Client: The target is an acetyltransferase from Clostridium, possibly just one domain of it.

Target sequence: MIKISNASVDETSEIKRLLNYVWVDTYKEFFSQETIKYITEESQTIDKLKLEIENKNLLFLVAKDSSDNIVGLATAEEKENKIFLKRLYVHSNCQRKGIGVKLLLSVLKDFKNKQAIYLEAEKDNIKGINFYKKNGFKIIEDKEYKLKDDKFSTVVMERTSR

Starting minibinder: DDTIRRVREILRRIKKIFIRAQSFESPAVVERGYDLLEKLENGYDAFVRDFEAAGDDPEKRKEVAEKYESLQRQIFVLLVELMGL

The predicted pose of the binder on its target:
């Protein structure tokens, strides 16, 4: 049984371990282990995570398994009457058990009296886009960005909170 | 040479991460993010020049690549902190 709750500061070390795992799992094909270690040790410090958990304007949810281990997390933020889903991570060993959906529904419940929830995803992230479509998100905008010699394509996705 | 290509792909990946995250941020934060990316681009241009100037010297090529990789790590840390990634 999966339980969703607000993160607390005494859970910061366990959250850090999950975030480190997710960074390695996500980026090991693109960055060296040395680079990933440097980023995780210098940018996602315990102190910075405590600040996020204590930030009243940032929704920070954790998913716990039956042994009380943190196996997933989500963060969302309200800015200028829009709610943005910033993180939705589930440990790879715990995927396909509906944990991502439970986290997402808990974010939606927390913001049910607000306008829609938004995210921006890389256009080639087919699996992510399909996950959000299955959960009531729709593509509302295609965007292109040019940064010097590089071009990037994204989609903005929206779901109403109801 | 695969070194320049791999370094370019890492730079492109950092740009993708910034682009994905910047829609959540204020204009001031986004502007600072673009300033950081400019430093990476200028560093990449210098890296390519120095790497090619090293010719076939493997120790110089390694030294040049490690210098830019260090810059990539430092700037990427700052982007991660700035964007709350």
């Amino acid at each position: 049984m999966i339980k969703i709750s607000n993160a607390s500061v005494d859970e910061t070390s366990e959250i850090k371990r999950l975030l480190n795992y997710v960074w390695v799992d996500t980026y090991k094909e693109f960055f060296s282990q040395e680079t990933i270690k440097y980023i995780t040790e210098e940018s996602q410090t315990i102190d910075k995570l405590k600040l996020e958990i204590e930030n009243k304007n940032l929704l920070f949810l954790v998913a716990k398994d039956s042994s009380d281990n943190i196996v997933g997390l989500a963060t969302a933020e309200e800015k200028e009457n829009k709610i943005f889903l910033k993180r939705l991570y589930v440990h790879s060993n715990c995927q396909r058990k509906g944990i991502g959906v439970k986290l997402l529904l808990s974010v939606l419940k927390d913001f049910k009296n607000k306008q829609a929830i938004y995210l921006e995803a890389e256009k080639d992230n087919i699996k992510g886009i399909n996950f959000y479509k299955k959960n009531g998100f729709k593509i509302i905008e295609d965007k292109e960005y040019k940064l010097k010699d590089d071009k990037f394509s994204t989609v903005v996705m929206e779901r109403t909170s109801r | 040479d695969d070194t320049i290509r791999r370094v370019r792909e890492i730079l492109r990946r950092i740009k993708k991460i910034f682009i994905r995250a910047q829609s959540f941020e204020s204009p001031a934060v986004v502007e600072r993010g673009y300033d950081l990316l400019e430093k990476l681009e200028n560093g990449y241009d210098a890296f390519v020049r120095d790497f090619e100037a090293a010719g076939d010297d493997p120790e110089k090529r390694k030294e040049v690549a490690e210098k830019y990789e260090s810059l990539q790590r430092q700037i990427f840390v700052l982007l991660v902190e700035l964007m709350g990634l």

Where does the binder sit?

Consultant: Its three helices cover a site that combines target helices, including Trp23 and Ile39, with strands and loops, including Glu122, Leu147 and Phe152. Every structure and outcome here is computed, with no measured affinity behind it. Replacements are always in the binder, and the partners they touch belong to the target.

Client: Ile19, in helix 1, rests against Tyr145, Leu147 and Phe152. If we make Ile19→Trp, do we lose affinity?

Consultant: Yes, predicted affinity falls sharply, and no reliable bound arrangement emerges. The indole is probably too large for this hydrophobic patch.

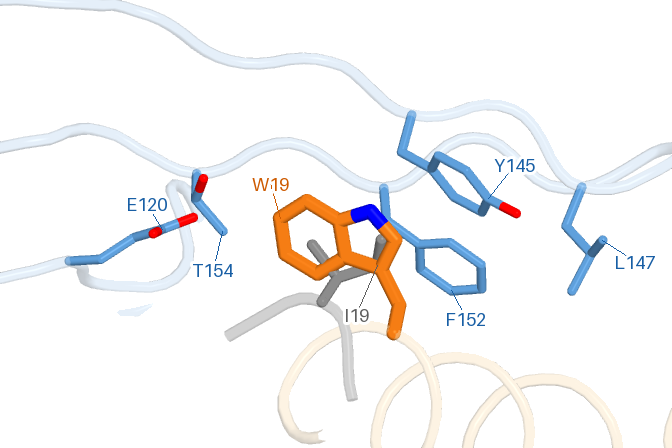
Ile19→Trp beside target Tyr145, Leu147 and Phe152, with the old side chain gray, the new one orange and target residues blue. These views use one predicted model apiece and draw its polar contacts as dashes; only those that persist from model to model count as bonds in the text.

Client: Arg12, in helix 1, pairs with Asp150, touches Phe152 and hydrogen-bonds to the Lys151 backbone. Loop residue Glu25 grazes Lys79 and Lys86. Estimate whether Arg12→Lys + Glu25→Phe improves, impairs or maintains binding.

Consultant: Likely impairs. Lys12 merely touches Asp150, while Phe25 only brushes Lys79. Losing arginine's polar bonds may be the cost, though the replacements aren't separated.

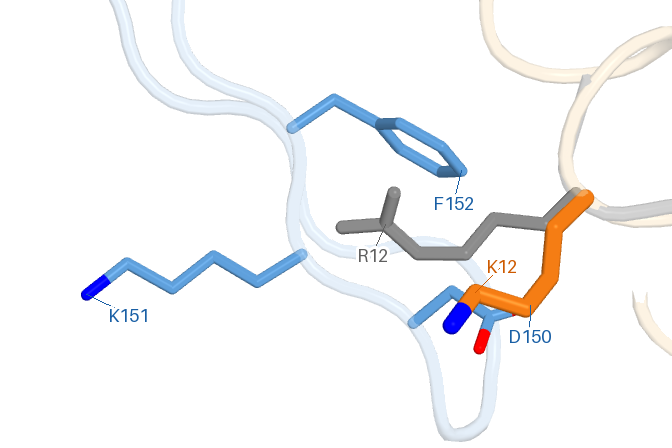
Arg12→Lys near target Asp150, Lys151 and Phe152.

Client: Lys16, also in helix 1, touches Phe152 and forms salt bridges with Glu122 and Asp124. Ile19 still meets its hydrophobic patch. Assess whether Lys16→Met + Ile19→Val damages binding.

Consultant: It doesn't; predicted binding improves, making this the baseline. Met16 lies against Glu122 and Phe152 without the salt bridges, and Val19 keeps isoleucine's partners. Binder Arg13 now pairs with Glu122, and binder Ser23 gains hydrogen bonds to Lys143 and Tyr145. The new side chains may let the helix settle better.

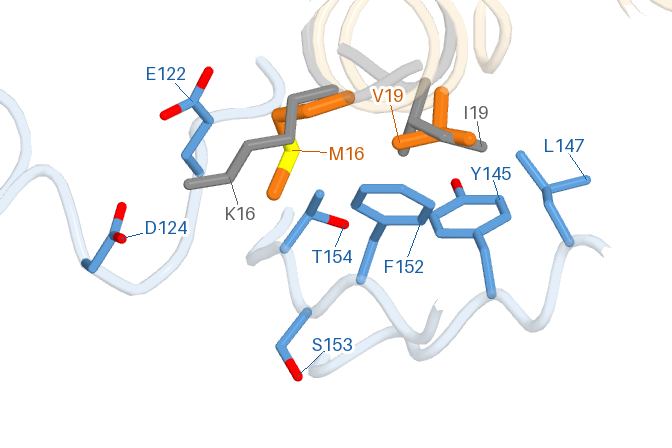
Lys16→Met + Ile19→Val near target Glu122, Tyr145, Leu147 and Phe152.

Client: Arg13 also touches Phe30. Glu81, in helix 3, meets Ser43 and pairs with Lys48. My statement: Arg13→Ala + Glu81→Asp would impair recognition. True?

Consultant: Not true; predicted recognition stays about steady, and the baseline stands. Ala13 touches Phe30 and Phe31. Asp81 keeps the Lys48 salt bridge and hydrogen-bonds to Ser43, so a shorter acid seems adequate.

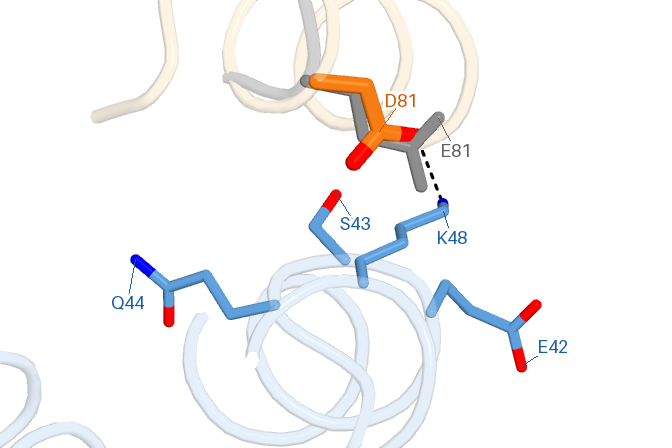
Glu81→Asp near target Ser43 and Lys48.

Client: Glu41, in helix 2, touches Lys148 and sits near the like-charged Asp150. The backbone of terminal Leu85 hydrogen-bonds to Gln44 and Arg87. If we make Glu41→Asp + Leu85→Gln, do we lose affinity?

Consultant: Yes, modelled affinity falls. Asp41 still faces Asp150, and Gln85 has no lasting partner. The binder's tail may have come loose, though either replacement could contribute.

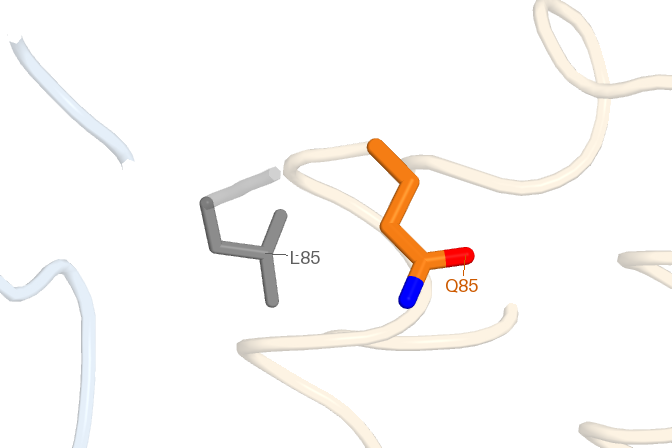
Leu85→Gln, with the old binder overlaid on the new pose and no target residue close enough to draw.

Client: Glu9, in helix 1, has no persistent target contact. Estimate the effect of Glu9→Arg.

Consultant: It likely maintains binding, and we keep the baseline. Arg9 finds no regular partner either, which may be why reversing the charge matters little.

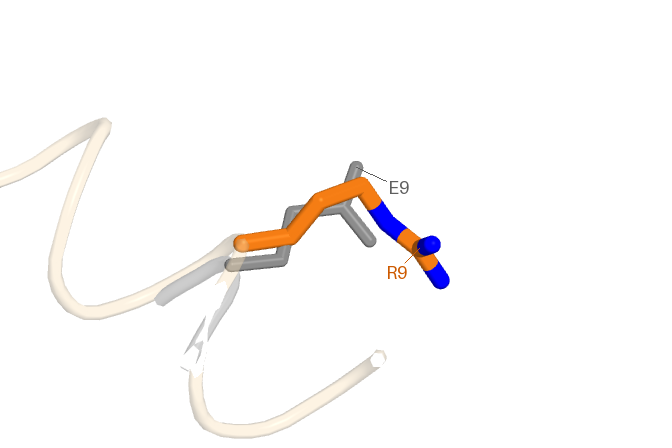
Glu9→Arg, with no target residue close enough to draw.

Client: Arg13 meets Phe30 and Glu122, while loop residue Ser23 hydrogen-bonds to Glu120, Lys143 and Tyr145. Assess whether Arg13→Gln + Ser23→Arg damages binding.

Consultant: It does; predicted binding suffers. Gln13 touches Phe30 and Phe31. Arg23 forms a salt bridge with Glu120 but loses the Lys143 and Tyr145 bonds. Since the mutant with Ala13 holds steady, I suspect the loss of serine's compact network.

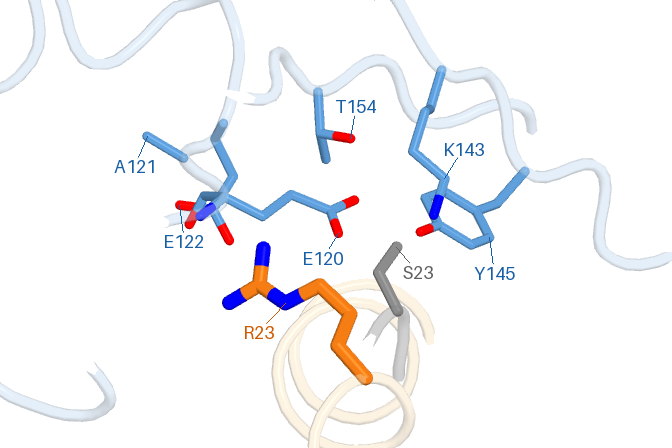
Ser23→Arg near target Glu120, Lys143 and Tyr145.

Client: Ile10, in helix 1, leans on Phe31, and Glu41 remains beside Lys148 and Asp150. Statement: Ile10→Ala + Glu41→Tyr would impair recognition. True?

Consultant: Not true; recognition is predicted to improve, and this becomes the baseline. Ala10 still reaches Phe31. Tyr41 lies along Leu147, Lys148 and Asp150, hydrogen-bonding to the last, while binder Arg12 switches from Asp150 to Glu122. Trading repulsion for a hydrogen bond plausibly helps, though Ala10 may share the credit.

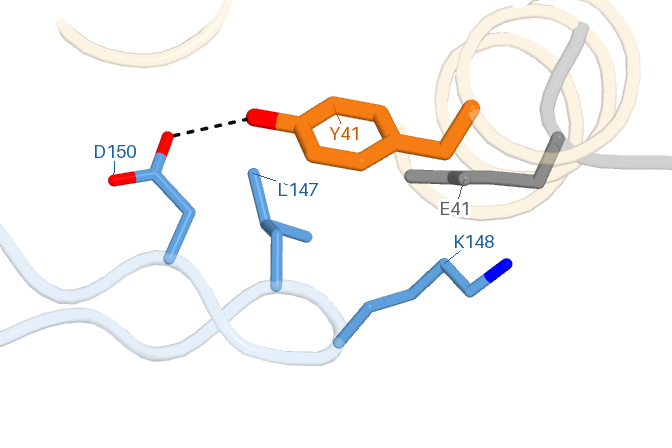
Glu41→Tyr beside target Leu147, Lys148 and Asp150.

Client: Loop residue Phe24 touches Phe84, and its backbone hydrogen-bonds to Lys79. If we make Phe24→Trp, do we lose affinity?

Consultant: No, predicted affinity is roughly kept, and the baseline stays. Trp24 makes the same contacts, so the larger ring apparently fits without adding much.

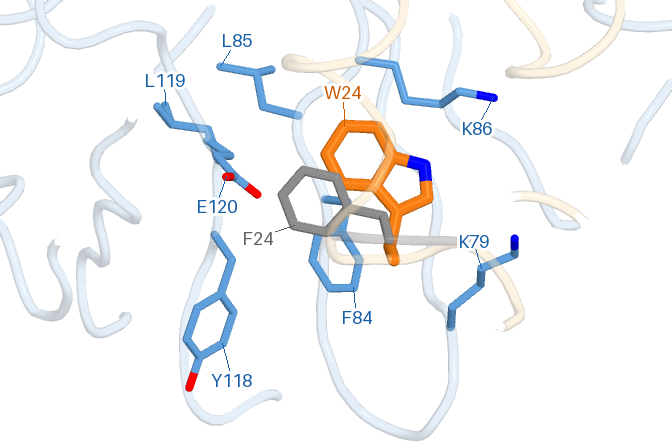
Phe24→Trp near target Lys79, Phe84 and Lys86.

Client: In helix 3, Val77 nestles against Tyr38, Ile39 and Glu42, and Glu81 pairs with Lys48. Estimate the effect of Val77→Leu + Glu81→Asn.

Consultant: It likely impairs binding severely. Leu77 keeps valine's partners, while Asn81 touches Ser43 and offers Lys48 only a hydrogen bond. Given the tolerated Asp81, the missing charge may matter, but leucine could also crowd the target helix.

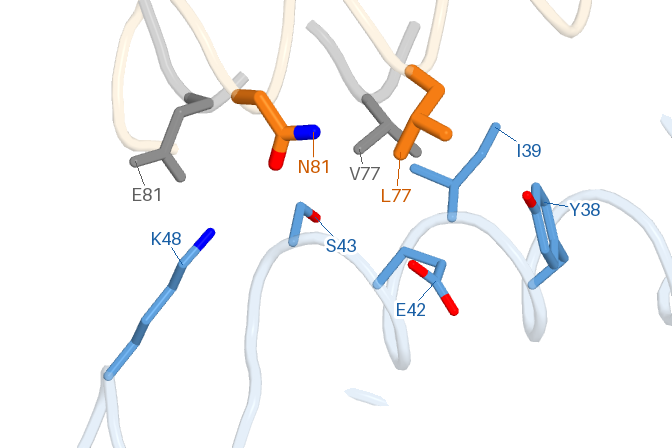
Val77→Leu + Glu81→Asn near target Tyr38, Ile39 and Lys48.

Client: Phe76, in helix 3, contacts Trp23, Tyr27, Phe31 and Ile39, and Phe24 sits by Phe84 and Lys79. Assess whether Phe24→Trp + Phe76→Leu damages binding.

Consultant: It does; predicted binding suffers badly. Trp24 keeps its contacts and adds Lys86, but Leu76 loses Trp23 and Tyr27. Because Trp24 alone is neutral, Leu76 is the likely cause, probably underfilling this aromatic cluster.

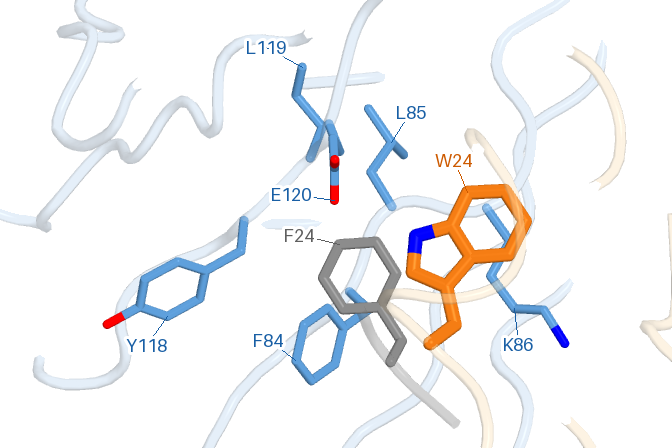
Phe24→Trp near target Phe84, Lys86 and Tyr118.

Client: Met16 lies against Glu122 and Phe152. Statement: Met16→Arg would impair recognition. True?

Consultant: True, predicted recognition is greatly impaired. Arg16 leaves those partners for Asn125, and binder Arg12 loses its Glu122 salt bridge. The original lysine pairs with the nearby acids, so arginine's bulky tip may be more troublesome than its charge.

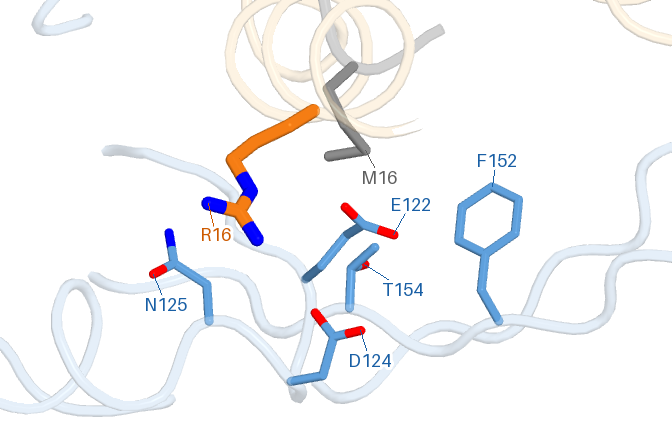
Met16→Arg near target Glu122, Asn125 and Phe152.

Client: Val80, in helix 3, touches Trp23. If we make Val80→Met, do we lose affinity?

Consultant: No, we gain predicted affinity, and this is now the baseline. Met80 keeps Trp23 and extends to Ser43 and Gln44. Its longer, flexible chain probably fills space that valine leaves open.

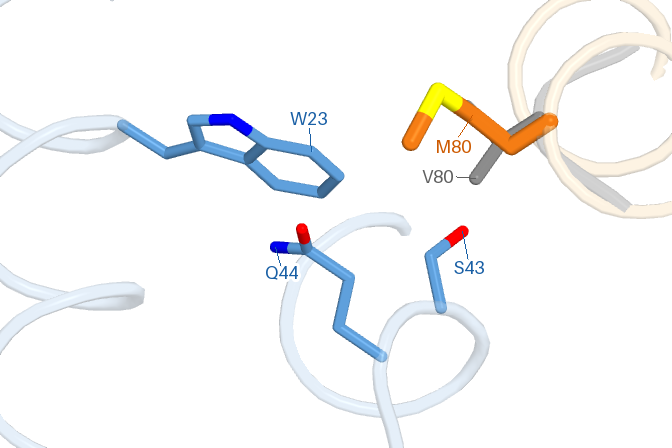
Val80→Met beside target Trp23, Ser43 and Gln44.

Client: Leu37, in helix 2, meets Leu147, and Val77 meets Tyr38, Ile39 and Glu42. Estimate the effect of Leu37→Lys + Val77→Thr.

Consultant: It likely impairs binding severely, leaving no dependable pose. Both put polar groups into hydrophobic contacts, a plausible cost that can't be assigned to either alone.

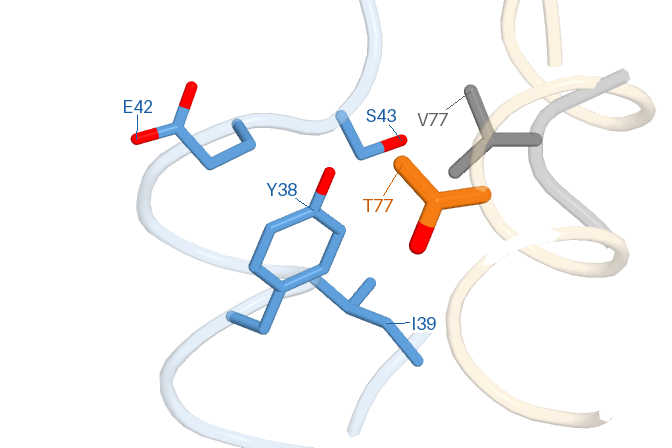
Val77→Thr near target Tyr38, Ile39 and Glu42.

Client: Tyr41 spans Leu147, Lys148 and Asp150, while Gln74, in helix 3, skims Tyr38. Assess whether Tyr41→Asp + Gln74→Glu damages binding.

Consultant: It does; modelled binding suffers. Glu74 stays peripheral. Asp41 keeps Lys148 but loses Leu147 and the hydrogen bond, and returns a negative charge beside Asp150, which seems the likelier problem.

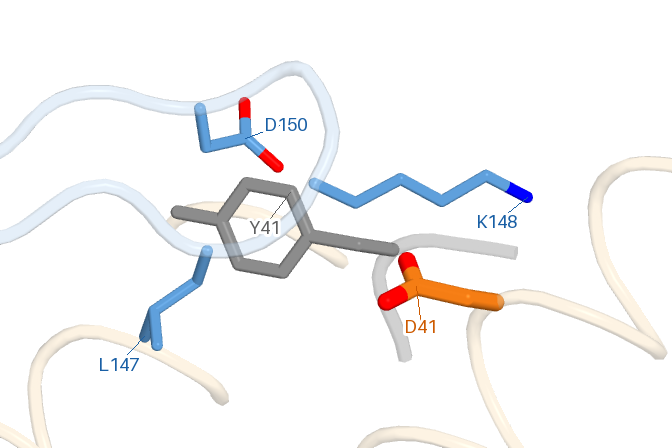
Tyr41→Asp beside target Leu147, Lys148 and Asp150.

Client: Arg12 pairs with Glu122, and Arg13 lies against Tyr27 and Phe30. Statement: Arg12→Glu + Arg13→Asn would impair recognition. True?

Consultant: True, predicted recognition collapses, with no trustworthy placement. Glu12 may be repelled by Glu122 and Asp150. Position 13 seems more forgiving, but Asn13 could contribute.

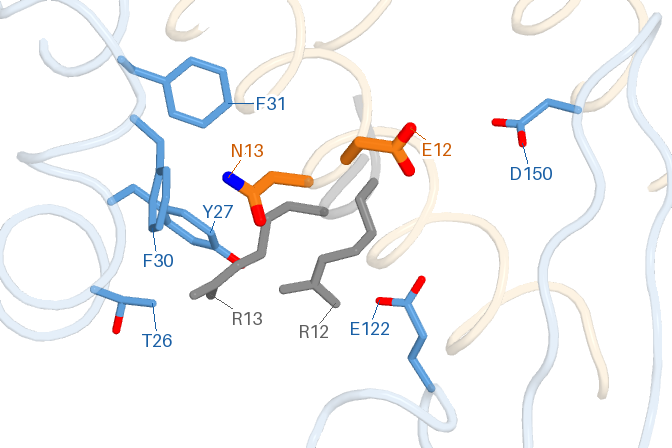
Arg12→Glu + Arg13→Asn near target Tyr27, Phe30, Glu122 and Asp150.

Client: Which design is best overall?

Consultant: The one carrying Ile10→Ala + Lys16→Met + Ile19→Val + Glu41→Tyr + Val80→Met. It is predicted to bind far better than the start, with a confidently modelled interface.

Final sequence: DDTIRRVREALRRIKMIFVRAQSFESPAVVERGYDLLEKLYNGYDAFVRDFEAAGDDPEKRKEVAEKYESLQRQIFVLLMELMGL

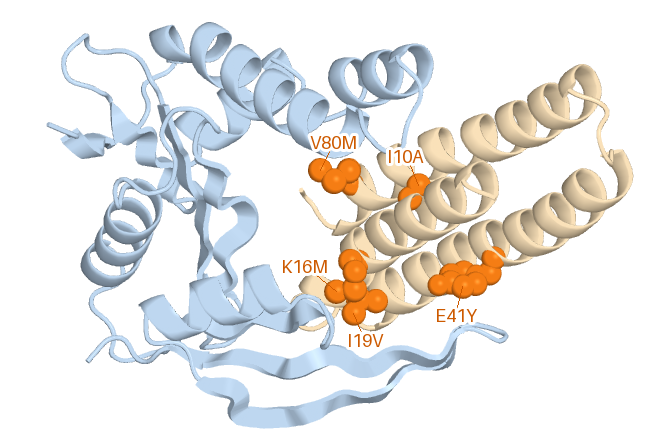
The final complex, with the target pale blue, the binder pale orange and the changed side chains as orange spheres.

Client: So what does this target want from a binder?

Consultant: The predictions favor hydrophobic contact edged with matching charges. Against the target's helices, that means aromatic Phe76 and long Met80 by Trp23, with compact Val77 by Ile39. Against its strands and loops, it means Met16 by Glu122, small Val19 by Tyr145 and Phe152, and Leu37 and Tyr41 by Leu147. They also favor Arg12 facing Glu122, an acid at 81 facing Lys48, and keeping Ser23. Binder positions 9 and 24 tolerate the changes tried.

They disfavor tryptophan at 19, arginine at 16 and leucine at 76. On the less certain evidence of paired replacements, they also disfavor acids at 12 or 41 and polar side chains at 37 or 77.